# Reading the swaps in a nanobody against a Thermoprotei DNA-binding protein

The target is a DNA-binding protein from Thermoprotei, or possibly one domain of it.

Target sequence: MIPVGAVVLSELARSRGSLLDRELYENVRKVMEAFGVELSRSEFNKILMTLELRGYIRVEGVKRDARIVHLVRIPHHRPHTRQHG

Starting nanobody (VHH), numbered sequentially rather than by an antibody scheme: QVQLVESGGGSVQAGGSLRLSCAASGQLSNDYILGWFRQAPGKEREGVAALLPIIRQTYYADSVKGRFTVSLDNAKNTVYLQMNSLKPEDTALYYCAAVELVDIGGGGSDVYDYWGQGTQVTVSA

Computed backbone of the complex, before any changes:
């Protein structure tokens, strides 16, 4: 199963680090559907809460029912064939 | 338009290794999400491994973690799945998939997905 949280981070990275919550959900949902996985809004919200708790994103309210999701950091993984520069 | 062709499947005894290849006819970019999936007869297709180049991360199903490794060779436009310590329950048709988002942030959010025809892996006890 492709992790939905990883798709969330990838979409944010492609979008210069920020997307409206609504746009992010729709983009991630479409990607997950291409892999045959249905993503509910409730599951998406839980994933955002987890990502924010772990420090990968920050969710900012900008109106009554609008939020912006900001990428804070990406999980750092270094290929073992190269040293950190 | 990308076409994906898997190869490297076959029969092997439990404990053995195989390396699957997925050759792409079009250029794979950092905007692709790359994955390996498998389907055993009578079962639902399940995700095995994913590579997300833009965040430089790989992910594995719990059942294969520590035994399988996914990688991408950009020069050859090929995604690999190295499968070690194979078990009879790994027997399945293995598919390569690539998903690209084309127009982010401005013109649309179309998703393009490409799937190979699959390559059979059979692991005997």
């Amino acid at each position: 199963m492709i992790p939905v949280g990883a798709v969330v981070l990838s979409e944010l990275a492609r979008s210069r680090g920020s997307l409206l919550d609504r746009e992010l959900y729709e983009n991630v949902r479409k990607v997950m559907e291409a892999f045959g996985v249905e993503l509910s809004r409730s599951e998406f919200n839980k994933i955002l809460m987890t990502l924010e708790l772990r420090g990968y994103i920050r969710v900012e309210g900008v109106k009554r029912d609008a939020r912006i999701v900001h990428l804070v950091r990406i999980p750092h993984h270094r290929p073992h064939t190269r040293q950190h520069g | 338009q990308v076409q994906l062709v898997e190869s490297g499947g076959g029969s092997v005894q439990a404990g053995g290794s195989l390396r699957l290849s997925c050759a792409a006819s079009g250029q794979l970019s950092n905007d692709y999400i790359l994955g390996w999936f498998r389907q055993a007869p009578g079962k639902e297709r399940e995700g095995v491994a994913a590579l997300l180049p833009i965040i430089r991360q790989t992910y594995y199903a719990d059942s294969v973690k520590g035994r399988f490794t996914v990688s991408l060779d950009n020069a050859k436009n090929t995604v690999y799945l190295q499968m070690n310590s194979l078990k009879p329950e790994d027997t399945a048709l293995y598919y390569c998939a690539a998903v690209e988002l084309v127009d982010i942030g401005g013109g649309g959010s179309d998703v393009y997905d490409y799937w190979g025809q699959g390559t059979q892996v059979t692991v005997s006890a």

However believable they look, all structures and binding effects here are computed predictions, not measurements.

## Mutant 1: A50D

A50D is predicted to bind far more loosely than the starting design, our first baseline. Binder A50, in the CDR2 loop, rests against the target's I2, but with aspartate there the complex has no reliable predicted pose. A likely reason is that a carboxylate pressed against isoleucine must shed water without gaining a polar partner. We keep alanine.

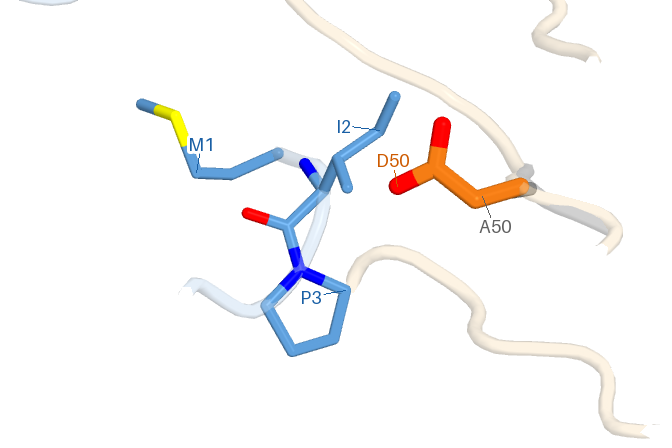
A50D is laid onto the baseline's pose near target M1, I2 and P3, with the old side chain gray, the new one orange and target residues blue. Throughout, dashed lines are the polar contacts of just the one model drawn; the description keeps to bonds found in a majority of the models.

## Mutant 2: I55V and Y59W

With I55V and Y59W in place, the binder is predicted to fall far short of the baseline. In CDR2, I55 lies against target A6 and L9, and Y59 against target P3 and A6. The mutant cannot be placed with confidence. Valine may leave a gap, or tryptophan may crowd its neighbors, but this pair cannot tell us which. Neither swap is kept.

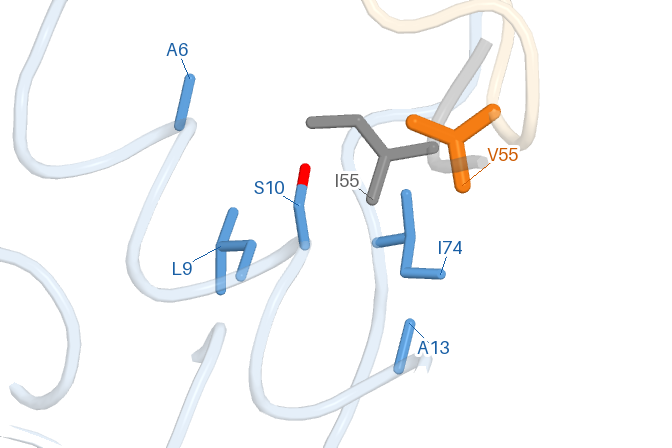
I55V is overlaid on the baseline's pose, with target A6, L9, S10, A13 and I74.

## Mutant 3: D31E, I54L and I104K

The computed verdict on D31E, I54L and I104K is strongly detrimental. Binder D31, in CDR1, touches target R14, while binder I54 covers target S10, A13 and R14. I104, in CDR3, has no lasting contact. No trustworthy pose emerges after the swaps, so we cannot separate the effects of a longer acid, altered branching and a new positive charge. The baseline stands.

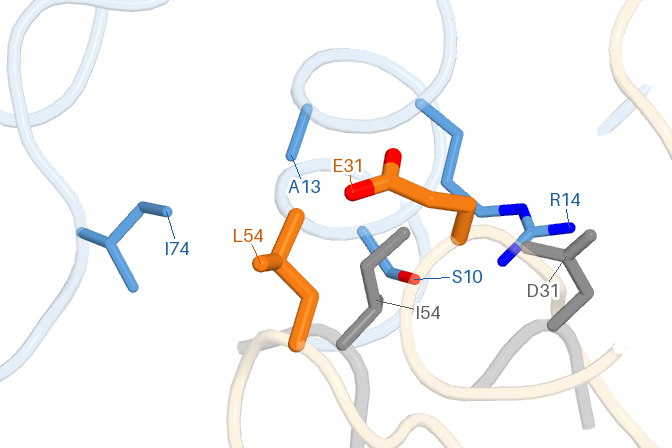
I54L and D31E appear with target S10, A13, R14 and I74.

## Mutant 4: R56Y

For R56Y, we'd expect much weaker binding than the baseline's. Binder R56, in CDR2, only grazes target H77, yet tyrosine leaves the complex without a dependable pose. So slight a contact does not explain so large a loss, though arginine's charge or its effect on the loop could matter. Arginine stays.

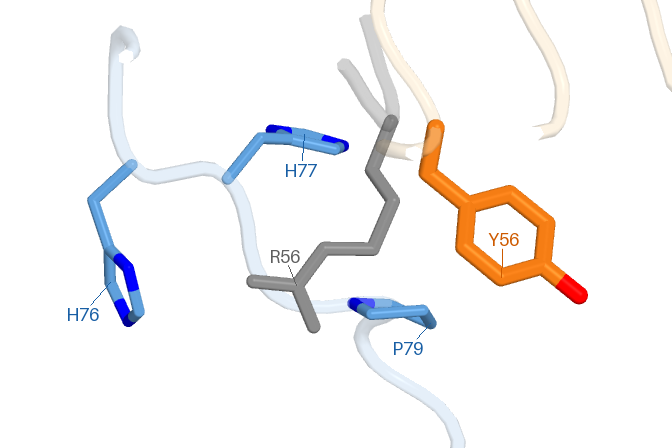
R56Y is superimposed on the baseline's pose beside target H76, H77 and P79.

## Mutant 5: R56L, Y59N and L101W

The R56L, Y59N and L101W mutant is expected to bind far less avidly than the baseline. Besides binder R56 near target H77 and binder Y59 on target P3 and A6, this alters CDR3's L101, which leans on target E11 and R14 and hydrogen-bonds to R14 through its backbone. No convincing pose remains. Lost charge, a lost ring or added bulk could each be responsible, and all three swaps are discarded.

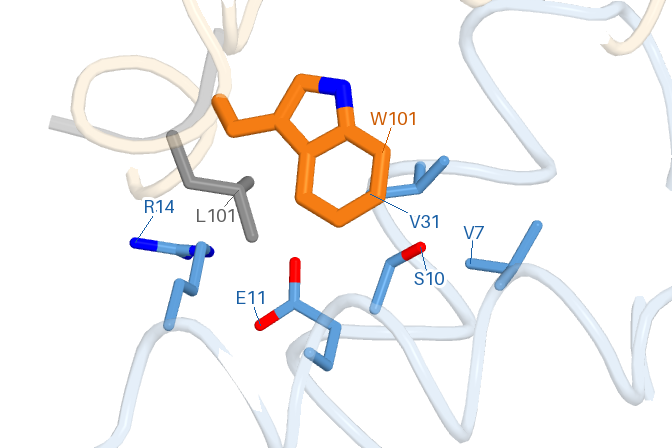
L101W is shown among target V7, S10, E11, R14 and V31.

## Mutant 6: S109W

S109W is predicted to give a much looser complex than the baseline. Binder S109, in CDR3, has no persistent target contact, and the mutant has no credible pose, so contacts offer no explanation. Perhaps the large indole ring disturbs the loop or obstructs its approach. We retain serine.

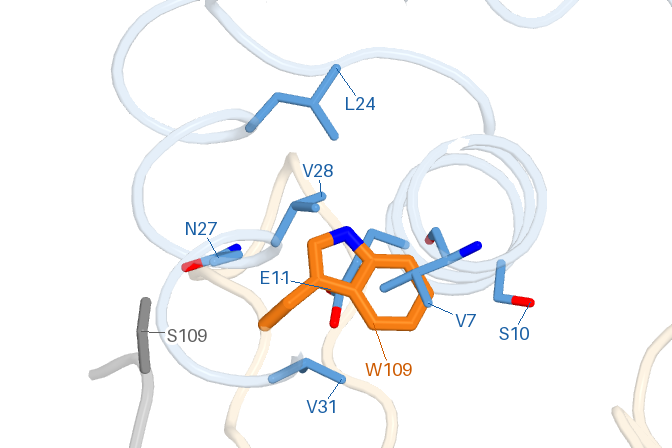
S109W is laid onto the baseline's pose, with target residues including S10, E11, N27 and V31.

## Mutant 7: I55D

With I55D in place, the binder is predicted to underperform the baseline. Isoleucine's packing on target A6 and L9 gives way to a faint touch on target I74. The pose shifts, and binder G107 and S109 gain hydrogen bonds, while binder I54 and Q57 lose packing on target R14 and P75, respectively. A charged group seems poorly suited to this nonpolar patch, and I55 stays.

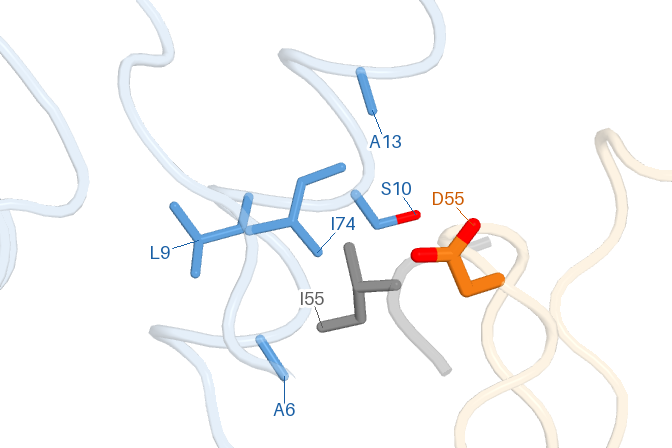
I55D is drawn with target A6, L9, S10, A13 and I74.

## Mutant 8: D103S, G106S and D110E

The computed verdict on D103S, G106S and D110E is beneficial. None of these CDR3 positions holds a steady contact beforehand. Afterward the pose shifts and binder S103 hydrogen-bonds to target R14, while binder S106 and E110 remain unengaged. A serine hydroxyl accepting a bond from arginine is an appealing explanation, but the other swaps could help by reshaping the loop. All three enter the new baseline.

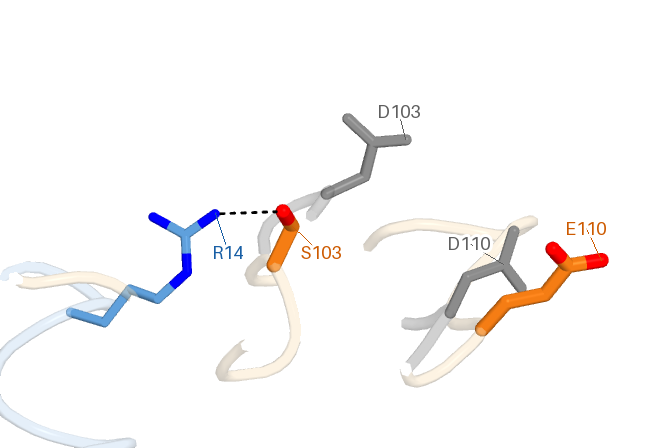
D103S and D110E are shown with target R14.

## Mutant 9: V111F

For V111F, we'd expect weaker binding than the baseline's. CDR3's V111 sits against K30 and V31 on a target helix. Phenylalanine keeps both and also reaches target A34, so the contacts alone do not explain the decline. The ring may fit awkwardly where a compact side chain sits comfortably. We keep valine.

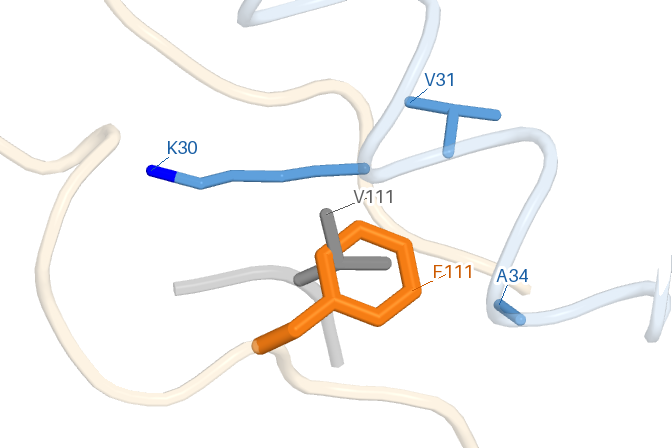
V111F appears beside target K30, V31 and A34.

## Mutant 10: D113S

The D113S mutant is predicted to bind more avidly than the baseline. CDR3's D113 presses on target A34, whereas serine only brushes it. Alanine's methyl group offers a carboxylate nothing in exchange for displaced water, so a smaller, neutral residue may remove a penalty. Losing a mismatched contact can be useful, and S113 joins the baseline.

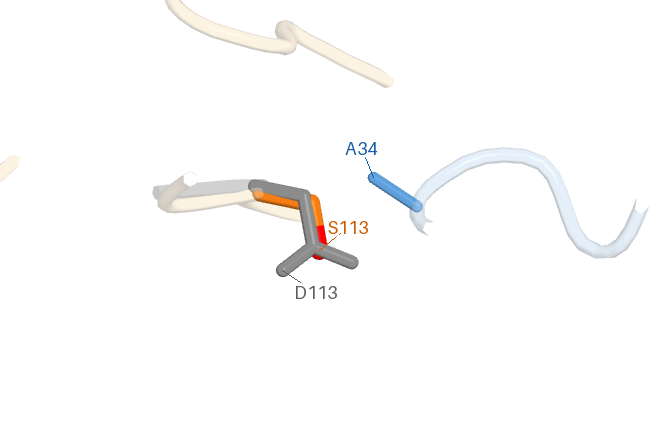
D113S is drawn next to target A34.

## Mutant 11: D31E

D31E, now on its own, is predicted to give a tighter complex than the baseline. Binder D31 by this stage packs against target R14 and forms a salt bridge with it, and glutamate preserves both interactions. Its extra methylene may let the binder settle differently. As the pose shifts, binder R45 hydrogen-bonds to the backbone of target F35, binder A97 meets that same residue, and binder Q57 reaches target H77. Some packing on target S10 and A34 is lost.

E31 is carried forward. Its presence in mutant 3, on an earlier background, shows why a poor combination does not condemn each member.

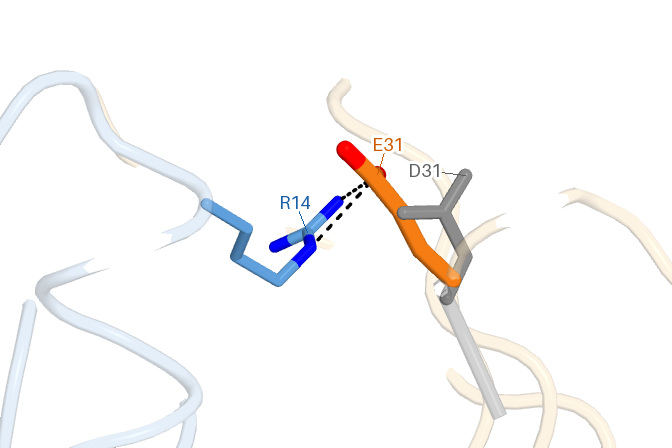
D31E is shown alongside target R14.

## Mutant 12: Y59D

With Y59D in place, the binder is predicted to trail the baseline by a wide margin. Tyrosine spans target P3 and A6, but aspartate reaches only P3. The pose moves, and binder Q57 loses target H77. Proline and alanine offer nonpolar surfaces that presumably suit a broad ring better than a short acid. Tyrosine stays.

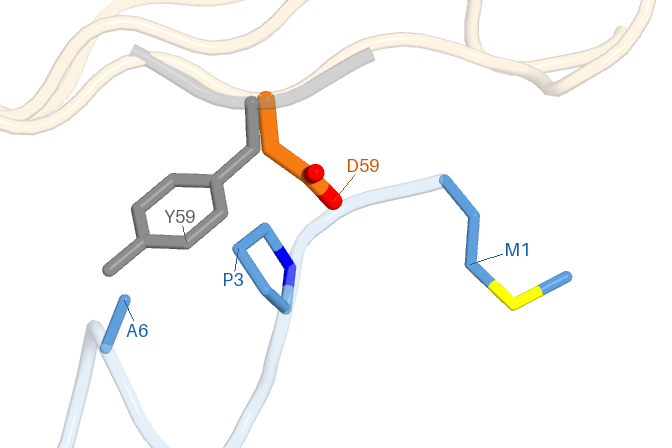
Y59D appears with target M1, P3 and A6.

## Mutant 13: I55L, Y59V and V111A

For I55L, Y59V and V111A together, the predicted effect is severely detrimental. Binder L55 retains isoleucine's current partners, target A6, L9, S10 and I74. However, binder V59 loses target A6, and binder A111 loses target V31. The hydrogen bonds from binder R45 and S103 also disappear, despite some new packing elsewhere. The shortened side chains are natural suspects, though neither is isolated. The baseline is unchanged.

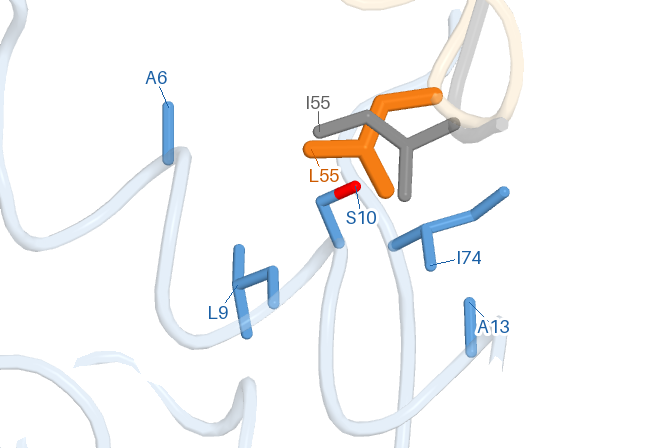
I55L is shown among target A6, L9, S10, A13 and I74.

## Mutant 14: G108Y

For G108Y, we'd expect binding on par with the baseline's. CDR3's G108 skims target N27, while tyrosine lies against target E23 and E26. Covering these water-loving glutamates may earn little, or losing glycine's flexibility may offset the gain. The baseline keeps glycine.

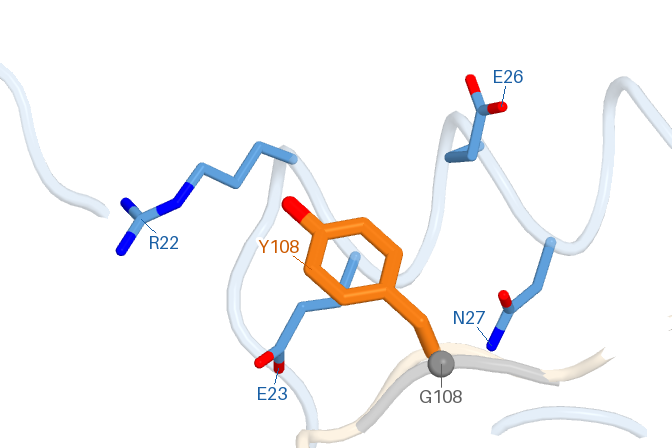
G108Y is drawn with target R22, E23, E26 and N27.

## Mutant 15: E31L and S109Y

The E31L and S109Y mutant is predicted to bind less avidly than the baseline. Binder L31 loses both the packing and the salt bridge with target R14. Binder S109 by now hydrogen-bonds to target R14 and, through its backbone, to target N27 and K30. Tyrosine keeps the K30 bond and adds one to target E11, but merely packs against R14 and N27.

Binder Y32 gains contacts with target S10 and E11, while binder R45 and A97 release target F35. Weakened polar pairing around R14 may explain the decline. Neither swap is kept.

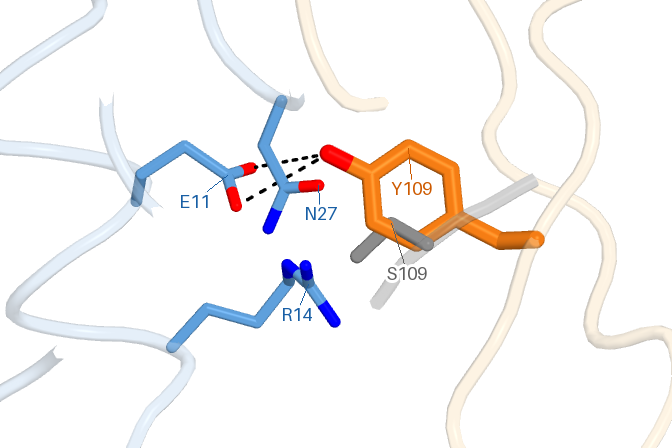
S109Y appears beside target E11, R14 and N27.

## Mutant 16: L52W, S109A and S113G

L52W, S109A and S113G together are expected to loosen binding relative to the baseline. CDR2's L52 touches target A6, and tryptophan extends this to target I2, P3, V7 and S10. Binder A109 keeps its backbone bonds but lacks the hydroxyl for target R14, while binder G113 still grazes target A34. The binder's E31 salt bridge and R45 hydrogen bond also vanish. Broader packing apparently fails to repay these losses, and we drop the set.

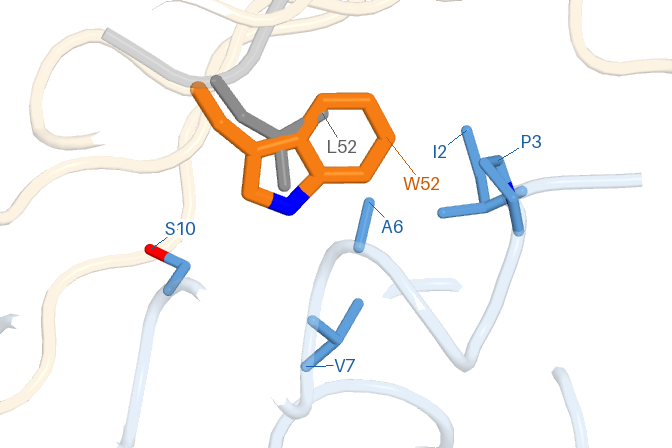
L52W is shown with target I2, P3, A6, V7 and S10.

## Mutant 17: Y59F

With Y59F in place, the binder is predicted to match the baseline. Phenylalanine still covers target P3 and A6 and adds target M1, although binder Q57 loses target H77. Read alongside Y59D, this suggests that the ring matters and the hydroxyl is dispensable. With no clear gain, tyrosine remains.

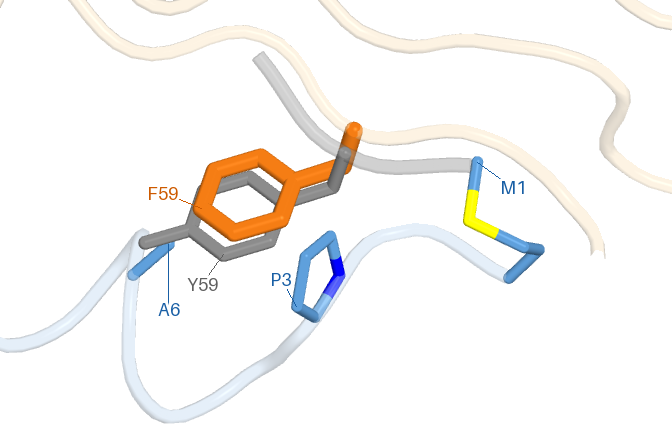
Y59F is drawn near target M1, P3 and A6.

## Mutant 18: L101P and G108Y

The computed verdict on L101P with G108Y is beneficial. Binder L101 currently touches target R14 and V31, whereas proline touches target E11 and R14. Binder Y108 again meets target E23 and E26. Binder I33 moves from target V7 to V31, and binder I54 and V99 regain target S10 and A34, respectively, although the E31 salt bridge is lost.

Because G108Y alone is neutral on this same baseline, proline appears to make the difference, by itself or in cooperation with tyrosine. Its ring may stiffen CDR3 in a useful shape. Both swaps are carried forward.

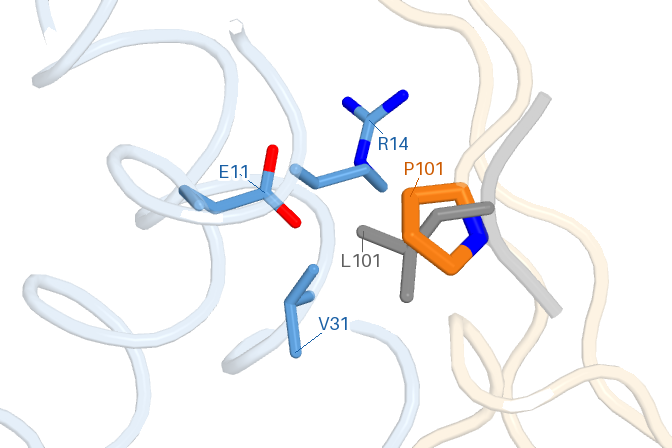
L101P appears with target E11, R14 and V31.

## Mutant 19: E31P and S103Y

For E31P with S103Y, we'd expect weaker binding than the baseline's. Both positions serve target R14: proline gives up glutamate's packing, and tyrosine replaces serine's hydrogen bond with a glancing touch. Binder Y32 gains target S10 and E11, but binder I33, V99 and P101 each lose some packing. A poorer hold on R14 is a plausible cause, though we cannot divide the blame. Neither swap is kept.

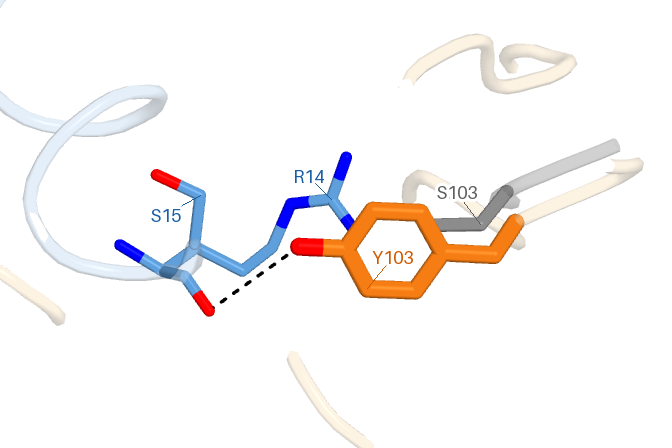
S103Y is shown beside target R14 and S15.

## The resulting design

Mutant 18 is the best design overall, with a confidently modelled interface and predicted binding far better than the start's. It carries D31E, L101P, D103S, G106S, G108Y, D110E and D113S.

Final sequence: QVQLVESGGGSVQAGGSLRLSCAASGQLSNEYILGWFRQAPGKEREGVAALLPIIRQTYYADSVKGRFTVSLDNAKNTVYLQMNSLKPEDTALYYCAAVEPVSIGSGYSEVYSYWGQGTQVTVSA

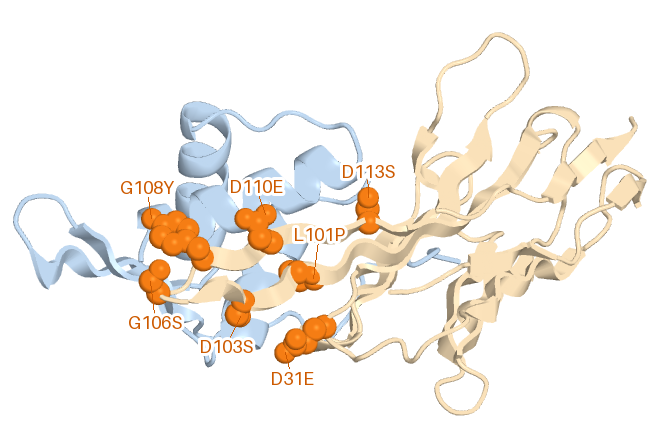
The whole final complex shows the target in pale blue and the binder in pale orange, with side chains that differ from the start as orange spheres.

## What this target wants from a binder

The predictions favor a closely fitted, nonpolar CDR2 against the target's N-terminus and first helix. Binder A50 meets target I2, binder L52 and I55 gather around target A6, and binder I54 reaches target A13. At binder position 59, tyrosine or phenylalanine suits target P3 and A6. Another nonpolar patch, target V31, A34 and F35, is covered by binder I33, V99 and a compact V111, along with framework F37 and W115. Framework R45 bonds to the backbone of target F35.

Around target R14, the predictions favor glutamate at binder position 31 and small hydrogen-bonding serines at 103 and 109, although a salt bridge is not essential. They also favor proline at binder 101, at least alongside Y108, and serine over aspartate at binder 113. The CDR3 backbone supplies hydrogen bonds to target N27 and K30.

The predictions argue against aspartate facing nonpolar surfaces at binder positions 50, 55 and 59, and against the aromatic swaps R56Y, S109W and V111F. Extra contact alone is a poor guide on this target, where the favored side chains match the size and polarity of the surface they face.